The target was the RanBD1 domain of the human E3 SUMO-protein ligase RanBP2.

Target sequence: HFEPVVPLPDKIEVKTGEEDEEEFFCNRAKLFRFDVESKEWKERGIGNVKILRHKTSGKIRLLMRREQVLKICANHYISPDMKLTPNAGSDRSFVWHALDYADELPKPEQLAIRFKTPEEAALFKCKFEEAQSILKA

Starting minibinder sequence: SFSDESEEYKGQREVNRLYARNYLHDVAKKIQKLMKAAKKDKKLYKKLNDIWKKFLSYLNRGEFLELAYALIPEMEGFEEVRKDLKIFIEQDPD

Folding the sequences together gives this model.
């Protein structure tokens, strides 16, 4: 006698808040976070990093989710005082500081991001600085 | 202006959990496919059905990391599913 097969519940539609944001930038990247205790850069995730401007408030944030499970690995507003610094020896990587909310509470972090090509990195920098210019206006 | 609770970050945990559940839902679909392919092998089908019930029990309780850790050894020989569960653990770090 076989027991009846337990049914699989349906997938749930996910509303992320991104529905109310305009996408300034989206590309695949690898994110690192500097671990102060071990003094090492540790990989935080691979996926699409996005720069998003809220349609109503005009606030601009950087949001990144890991590409398969889609868990947030970076989430912070962009501010005019942030600075993208090229990572030494790389034409595809930047380092910056942010008050990041990926762990649900604000945490000051030193972040690094690496793109596949220098062209993708240049576009990211362009859009990041464009966002800063908009916020200064 | 920002509030102490940061309105833009409310619900972030719930979104992460719903995406995690949907990922594991896709893994469950692969196990269903294995069960359908195994229906001529009563012993294998019974084993997969026991795994299925365990999988859904974890999923319905929202115990997603526990699901992955418990099911990886159960899925020896079914490497696509094992790989998917290992990816889940790797991409859901604390």

All structures and binding outcomes here were predicted by computation, and none was measured.

The variant carrying the binder swaps His25Tyr, Trp52Tyr and Gln91Glu showed far poorer predicted binding than the starting design. Gln91 had hydrogen-bonded to the backbone of target Gln68 and Val69, whereas Glu91 formed salt bridges with target Arg44, Arg66 and Lys71. Tyr25 lost the histidine's hydrogen bond to target Pro9, and Tyr52 lost the tryptophan's contact with target Leu8. No single swap could be blamed.

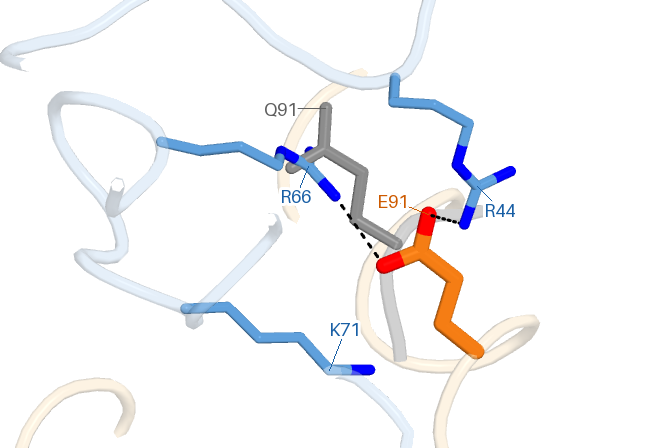
Gln91Glu with the old binder laid onto the new pose, showing the old side chain in gray, the new in orange, and target Arg44, Arg66 and Lys71 in blue. These views use one predicted model apiece and draw its polar contacts as dashes; the text goes by what most predictions agree on, which may be fewer bonds.

Relative to the starting design, Asn16Phe, Gln32Phe and Ile87His greatly weakened the predicted association. Asn16 had hydrogen-bonded to the backbone of target Ile72, which a phenylalanine side chain cannot do. Gln32 had grazed target Leu8, and Ile87 had rested against target Gln68. The variant could not be placed reliably on the target, so the cause remained uncertain.

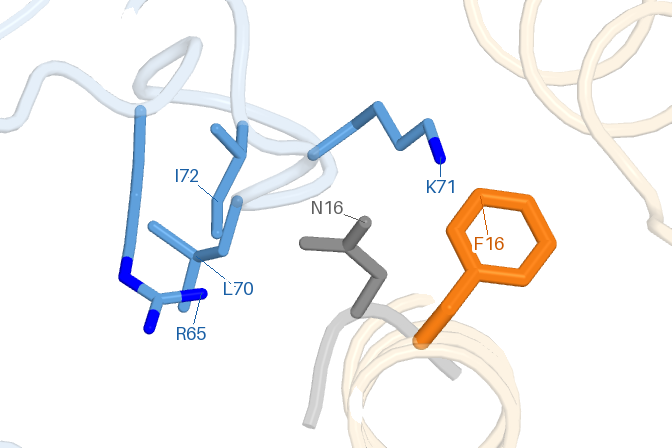
Asn16Phe with target Arg65, Leu70, Lys71 and Ile72.

With Gln12Asp, Val15Thr, His25Tyr and Gln91Glu, the complex was expected to be less stable than the starting one. Asp12 kept the hydrogen bond to target Asn75 but lost the one to the backbone of target Tyr101, perhaps because aspartate is shorter and lacks an amide donor. Thr15 still touched target Thr16, Tyr25 lay along target Leu8, Asp10 and Lys11, and Glu91 held the backbone of target Gln68 and Val69.

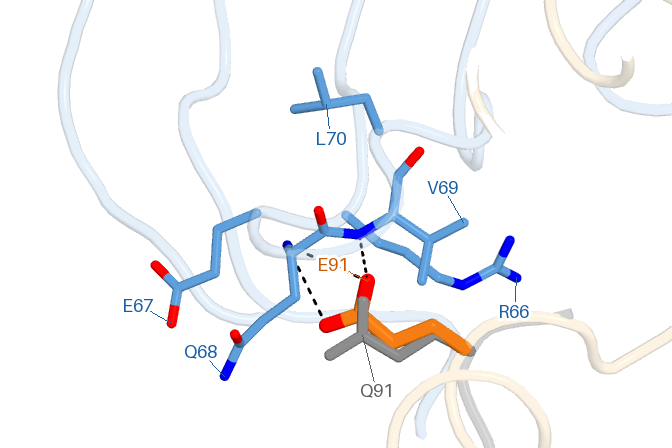
Gln91Glu with target Arg66 through Leu70.

The Val15Thr, Leu18Gln, His25Tyr and Gln91Glu variant showed better predicted binding and became the working design. Thr15 traded packing against target Thr16 for a hydrogen bond to the backbone of target Lys15. Gln18 covered target Ile12 and Val14 as leucine had, Tyr25 added contact with target Asp10, and Glu91 kept its backbone bonds. Since the previous variant shared the other three swaps, the difference lay in retaining Gln12, gaining Gln18, or both.

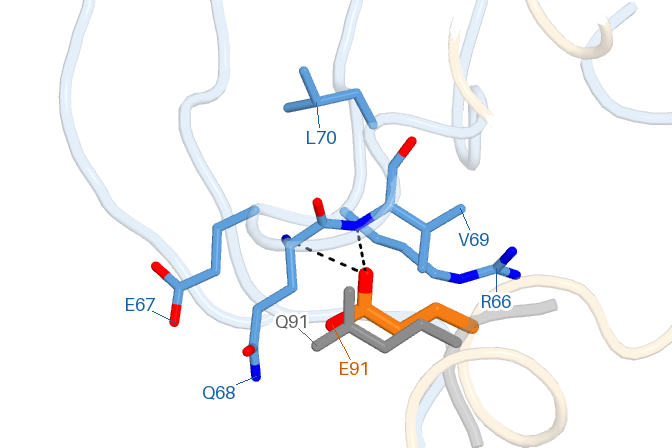
Gln91Glu beside the target loop from Arg66 to Leu70.

Relative to the working design, Ser1Thr, Asn22Asp, Tyr25Glu and Glu91Gln sharply weakened the modelled association. Asp22 lost the asparagine's hydrogen bond to the backbone of target Ile12, and Glu25 gave up nearly all of the ring's packing along target Leu8, Asp10 and Lys11. These losses on the binder's second helix probably mattered most, since position 1 made no lasting contact and Gln91 still held target Gln68 and Val69.

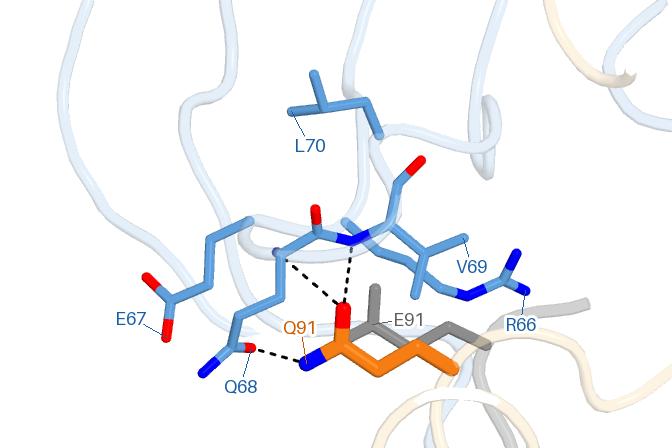
Glu91Gln with target Arg66 through Leu70.

Once the binder acquired Gln12Thr, Gln18Leu and Tyr19Phe, the complex was predicted to be less stable. Leu18 and Phe19 touched the same target residues as their predecessors. Thr12, however, left target Ile72, Asn75 and Tyr101 for target Glu104, again suggesting that this site suited glutamine's reach and amide.

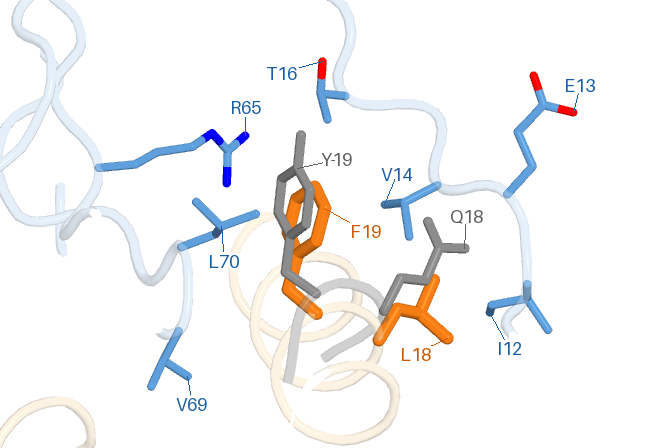
Tyr19Phe and Gln18Leu with target Ile12, Val14, Thr16, Arg65 and Leu70.

The Thr15Glu, Tyr23His and Glu91Trp variant showed much poorer computed binding. Glu15 gained a salt bridge with target Arg65, but the smaller His23 lost contact with target Gln68. Trp91 exchanged the hydrogen bonds to target Arg66, Gln68 and Val69 for contact with target Lys71. A bulky indole probably fitted this loop less well than a slender polar side chain.

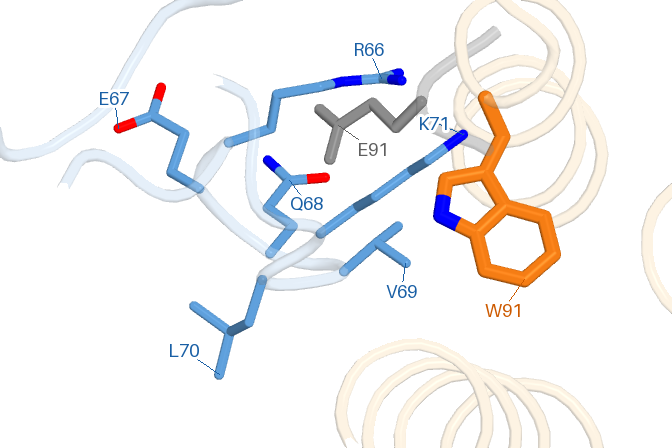
Glu91Trp with target Arg66 through Lys71.

Against the working design, Thr15Val, Glu91Gln and Asp92Glu left the predicted association about the same and were not kept. Val15 returned to packing against target Thr16, Gln91 preserved the bonds to the backbone of target Gln68 and Val69, and Glu92 preserved the salt bridge with target Lys71. These conservative swaps apparently did much the same work as the residues they replaced.

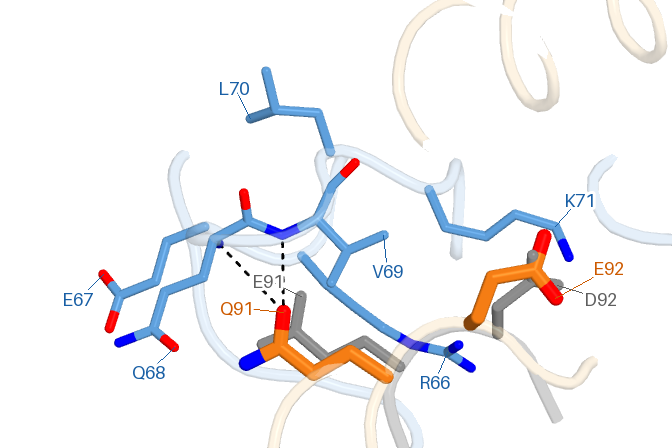
Glu91Gln and Asp92Glu with target Arg66 through Lys71.

With Tyr9Phe, Trp52Tyr and Leu59Phe, the complex was expected to be more stable, and all three entered the working design. Phe9 lost a hydrogen bond to the backbone of target Tyr77 but added target Arg61 to its packing. On the binder's third helix, Tyr52 kept the bond to the backbone of target Val6 while letting go of target Leu8. Phe59 settled against that leucine, which Leu59 had only brushed, so the larger ring may have compensated for the smaller one at 52.

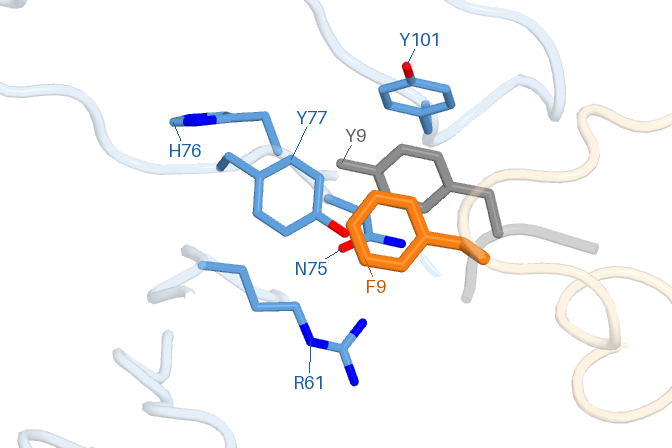
Tyr9Phe with target Arg61, Asn75, His76, Tyr77 and Tyr101.

The Thr15Gln, Asn16Asp, Gln18Leu and Ile87Leu variant showed poorer predicted binding. Gln15 gained a hydrogen bond and Asp16 a salt bridge, both with target Arg65. Leu18 lacked the glutamine's contact with target Val14, and although Leu87 stayed against target Gln68, binder Tyr23 slipped off it. This mixture of gains and losses did not clearly explain the result.

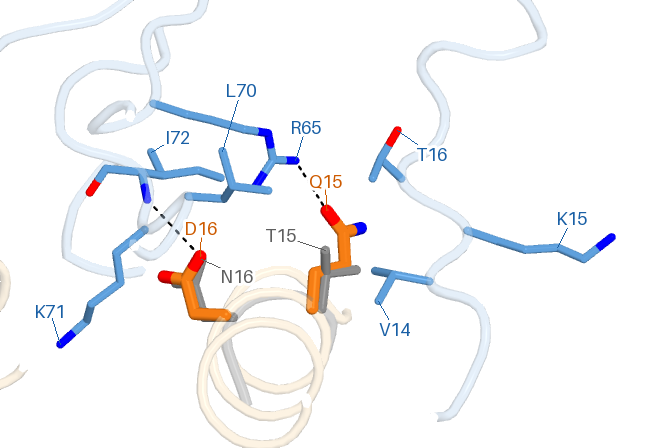
Asn16Asp and Thr15Gln with target Val14, Thr16, Arg65, Lys71 and Ile72.

Relative to the working design, Arg13Lys, Gln18His and Lys29Met did not appreciably alter the modelled association and were set aside. Lys13 still touched target Glu104 but without the arginine's salt bridge. His18 kept the packing against target Ile12 and Val14, and Met29 that against target Leu8, suggesting some tolerance at these positions.

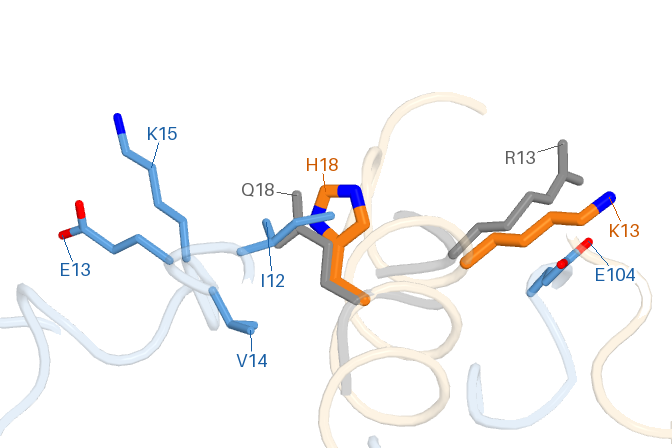
Gln18His and Arg13Lys with target Ile12 through Lys15 and Glu104.

Given Phe9Tyr, Tyr52Trp and Asp92Tyr, the complex was predicted to be about as stable as before, and the working design stood. Tyr9 recovered its bond to the backbone of target Tyr77, and Trp52 its contact with target Leu8. Tyr92 gave up the salt bridge with target Lys71 but lay against both that lysine and target Val69. Either ring seemed acceptable at 9 and 52, although opposing effects could have cancelled.

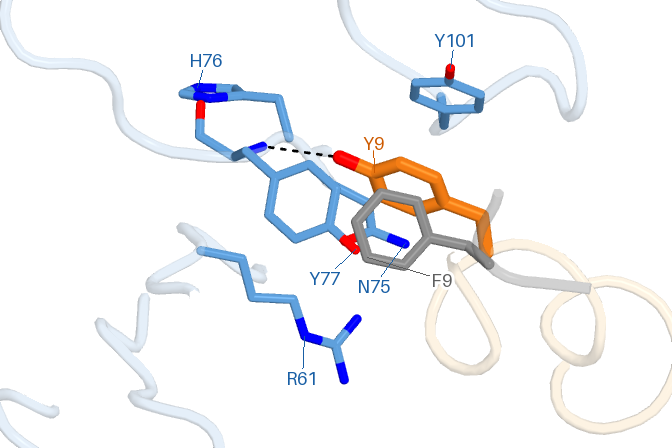
Phe9Tyr with target Arg61, Asn75, His76, Tyr77 and Tyr101.

The Asn16Asp, Lys39Glu and Asp92Tyr variant showed better computed binding and became the working design. Asp16 kept the hydrogen bond to the backbone of target Ile72, and its negative charge added salt bridges with target Arg65 and Lys71. Tyr92 again lay against target Val69 and Lys71, while Glu39 largely withdrew from target Phe2. Asp16 and Tyr92 had each appeared earlier without a gain, so they may have cooperated, with removal of the acid at 92 freeing target Lys71 for Asp16. A contribution from Glu39 could not be excluded.

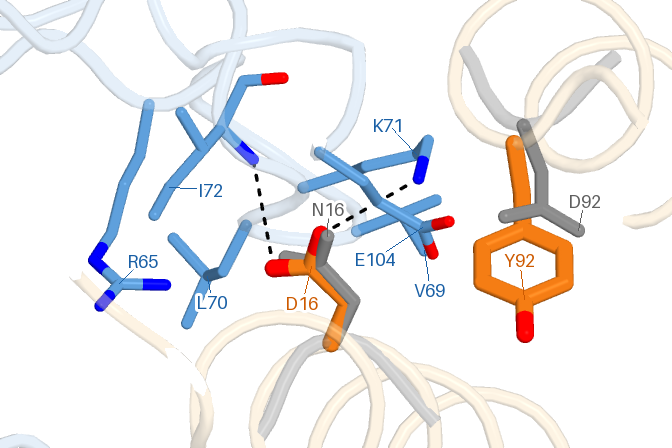
Asn16Asp and Asp92Tyr with target Arg65, Val69, Lys71 and Ile72.

Compared with the working design, Glu8Tyr, Gln12Leu and Asp26Glu weakened the predicted association. Tyr8 moved to target Arg61, abandoning the salt bridge with target Lys59, while Glu26 kept the one with target Lys11. The nonpolar Leu12 still touched target Ile72 but lost the hydrogen bonds to target Asn75, Tyr101 and Ala102, a likely cost given the earlier swaps at that position.

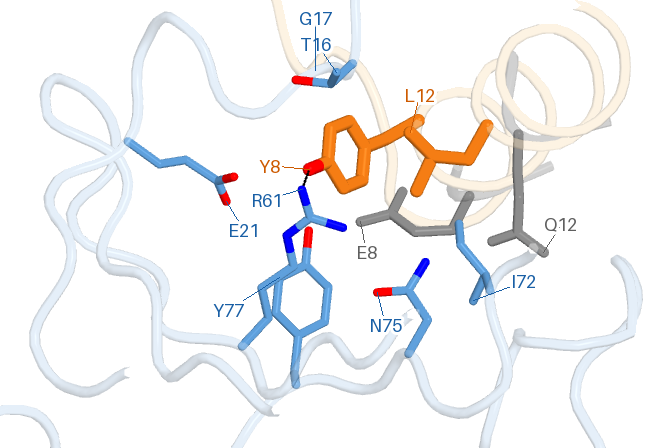
Gln12Leu and Glu8Tyr with target Arg61, Ile72, Asn75 and Tyr77.

With Glu8Val, Tyr19Trp and Tyr45Val, the complex was expected to be about equally stable, and the swaps were not kept. Val8 lost the salt bridge with target Lys59, and Val45 the hydrogen bond to the backbone of target Glu3. Trp19 left target Arg65 but still covered target Val14, Thr16 and Leu70. The lost contacts were either dispensable or perhaps offset by new ones from binder Ser1 and Asp4.

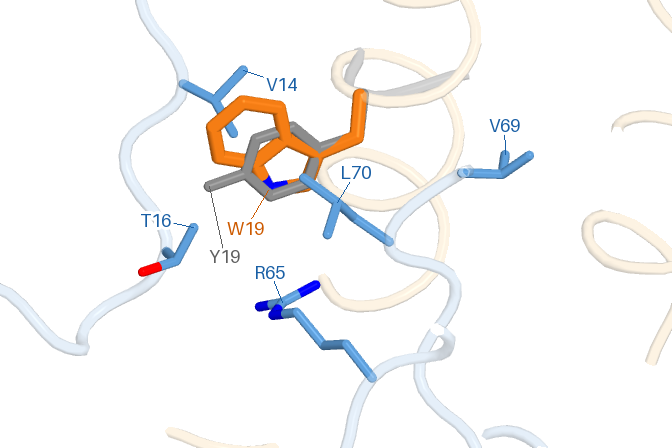
Tyr19Trp with target Val14, Thr16, Arg65, Val69 and Leu70.

The best design overall carried Tyr9Phe, Val15Thr, Asn16Asp, Leu18Gln, His25Tyr, Lys39Glu, Trp52Tyr, Leu59Phe, Gln91Glu and Asp92Tyr. It was predicted to bind far better than the starting design, with a confidently modelled interface.

Final sequence: SFSDESEEFKGQRETDRQYARNYLYDVAKKIQKLMKAAEKDKKLYKKLNDIYKKFLSYFNRGEFLELAYALIPEMEGFEEVRKDLKIFIEEYPD

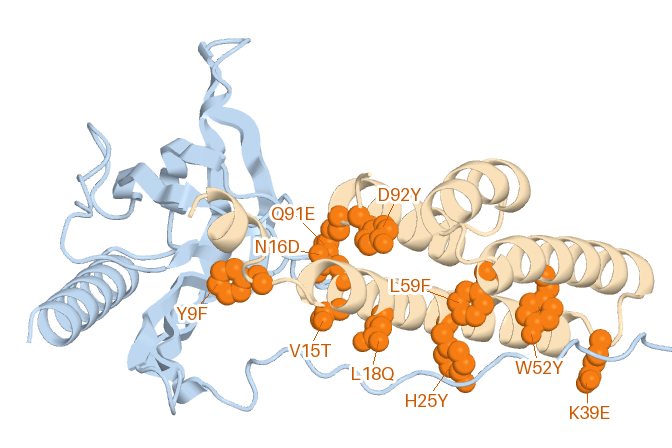
The whole final complex, with the target in pale blue, the binder in pale orange and the side chains that differ from the start as orange spheres.

Although no swap was tested alone, the predictions favored a binder whose second helix hydrogen-bonded to the target's backbone: glutamine at 12, asparagine at 22, and aspartate at 16 near target Arg65 and Lys71, accompanied by tyrosine at 92. They favored aromatic rings at binder positions 9, 19, 23, 25, 52 and 59, with the last three along the target's extended N-terminal stretch, and glutamate or glutamine at 91 to hold the backbone of target Gln68 and Val69. Binder positions 13, 29 and 45 appeared more permissive. The predictions went against variants that shortened Gln12 or made it nonpolar, restored leucine at 18, placed acids at 22 and 25 together, or put bulky rings at 16 or 91, and new salt bridges did not by themselves ensure better predicted binding.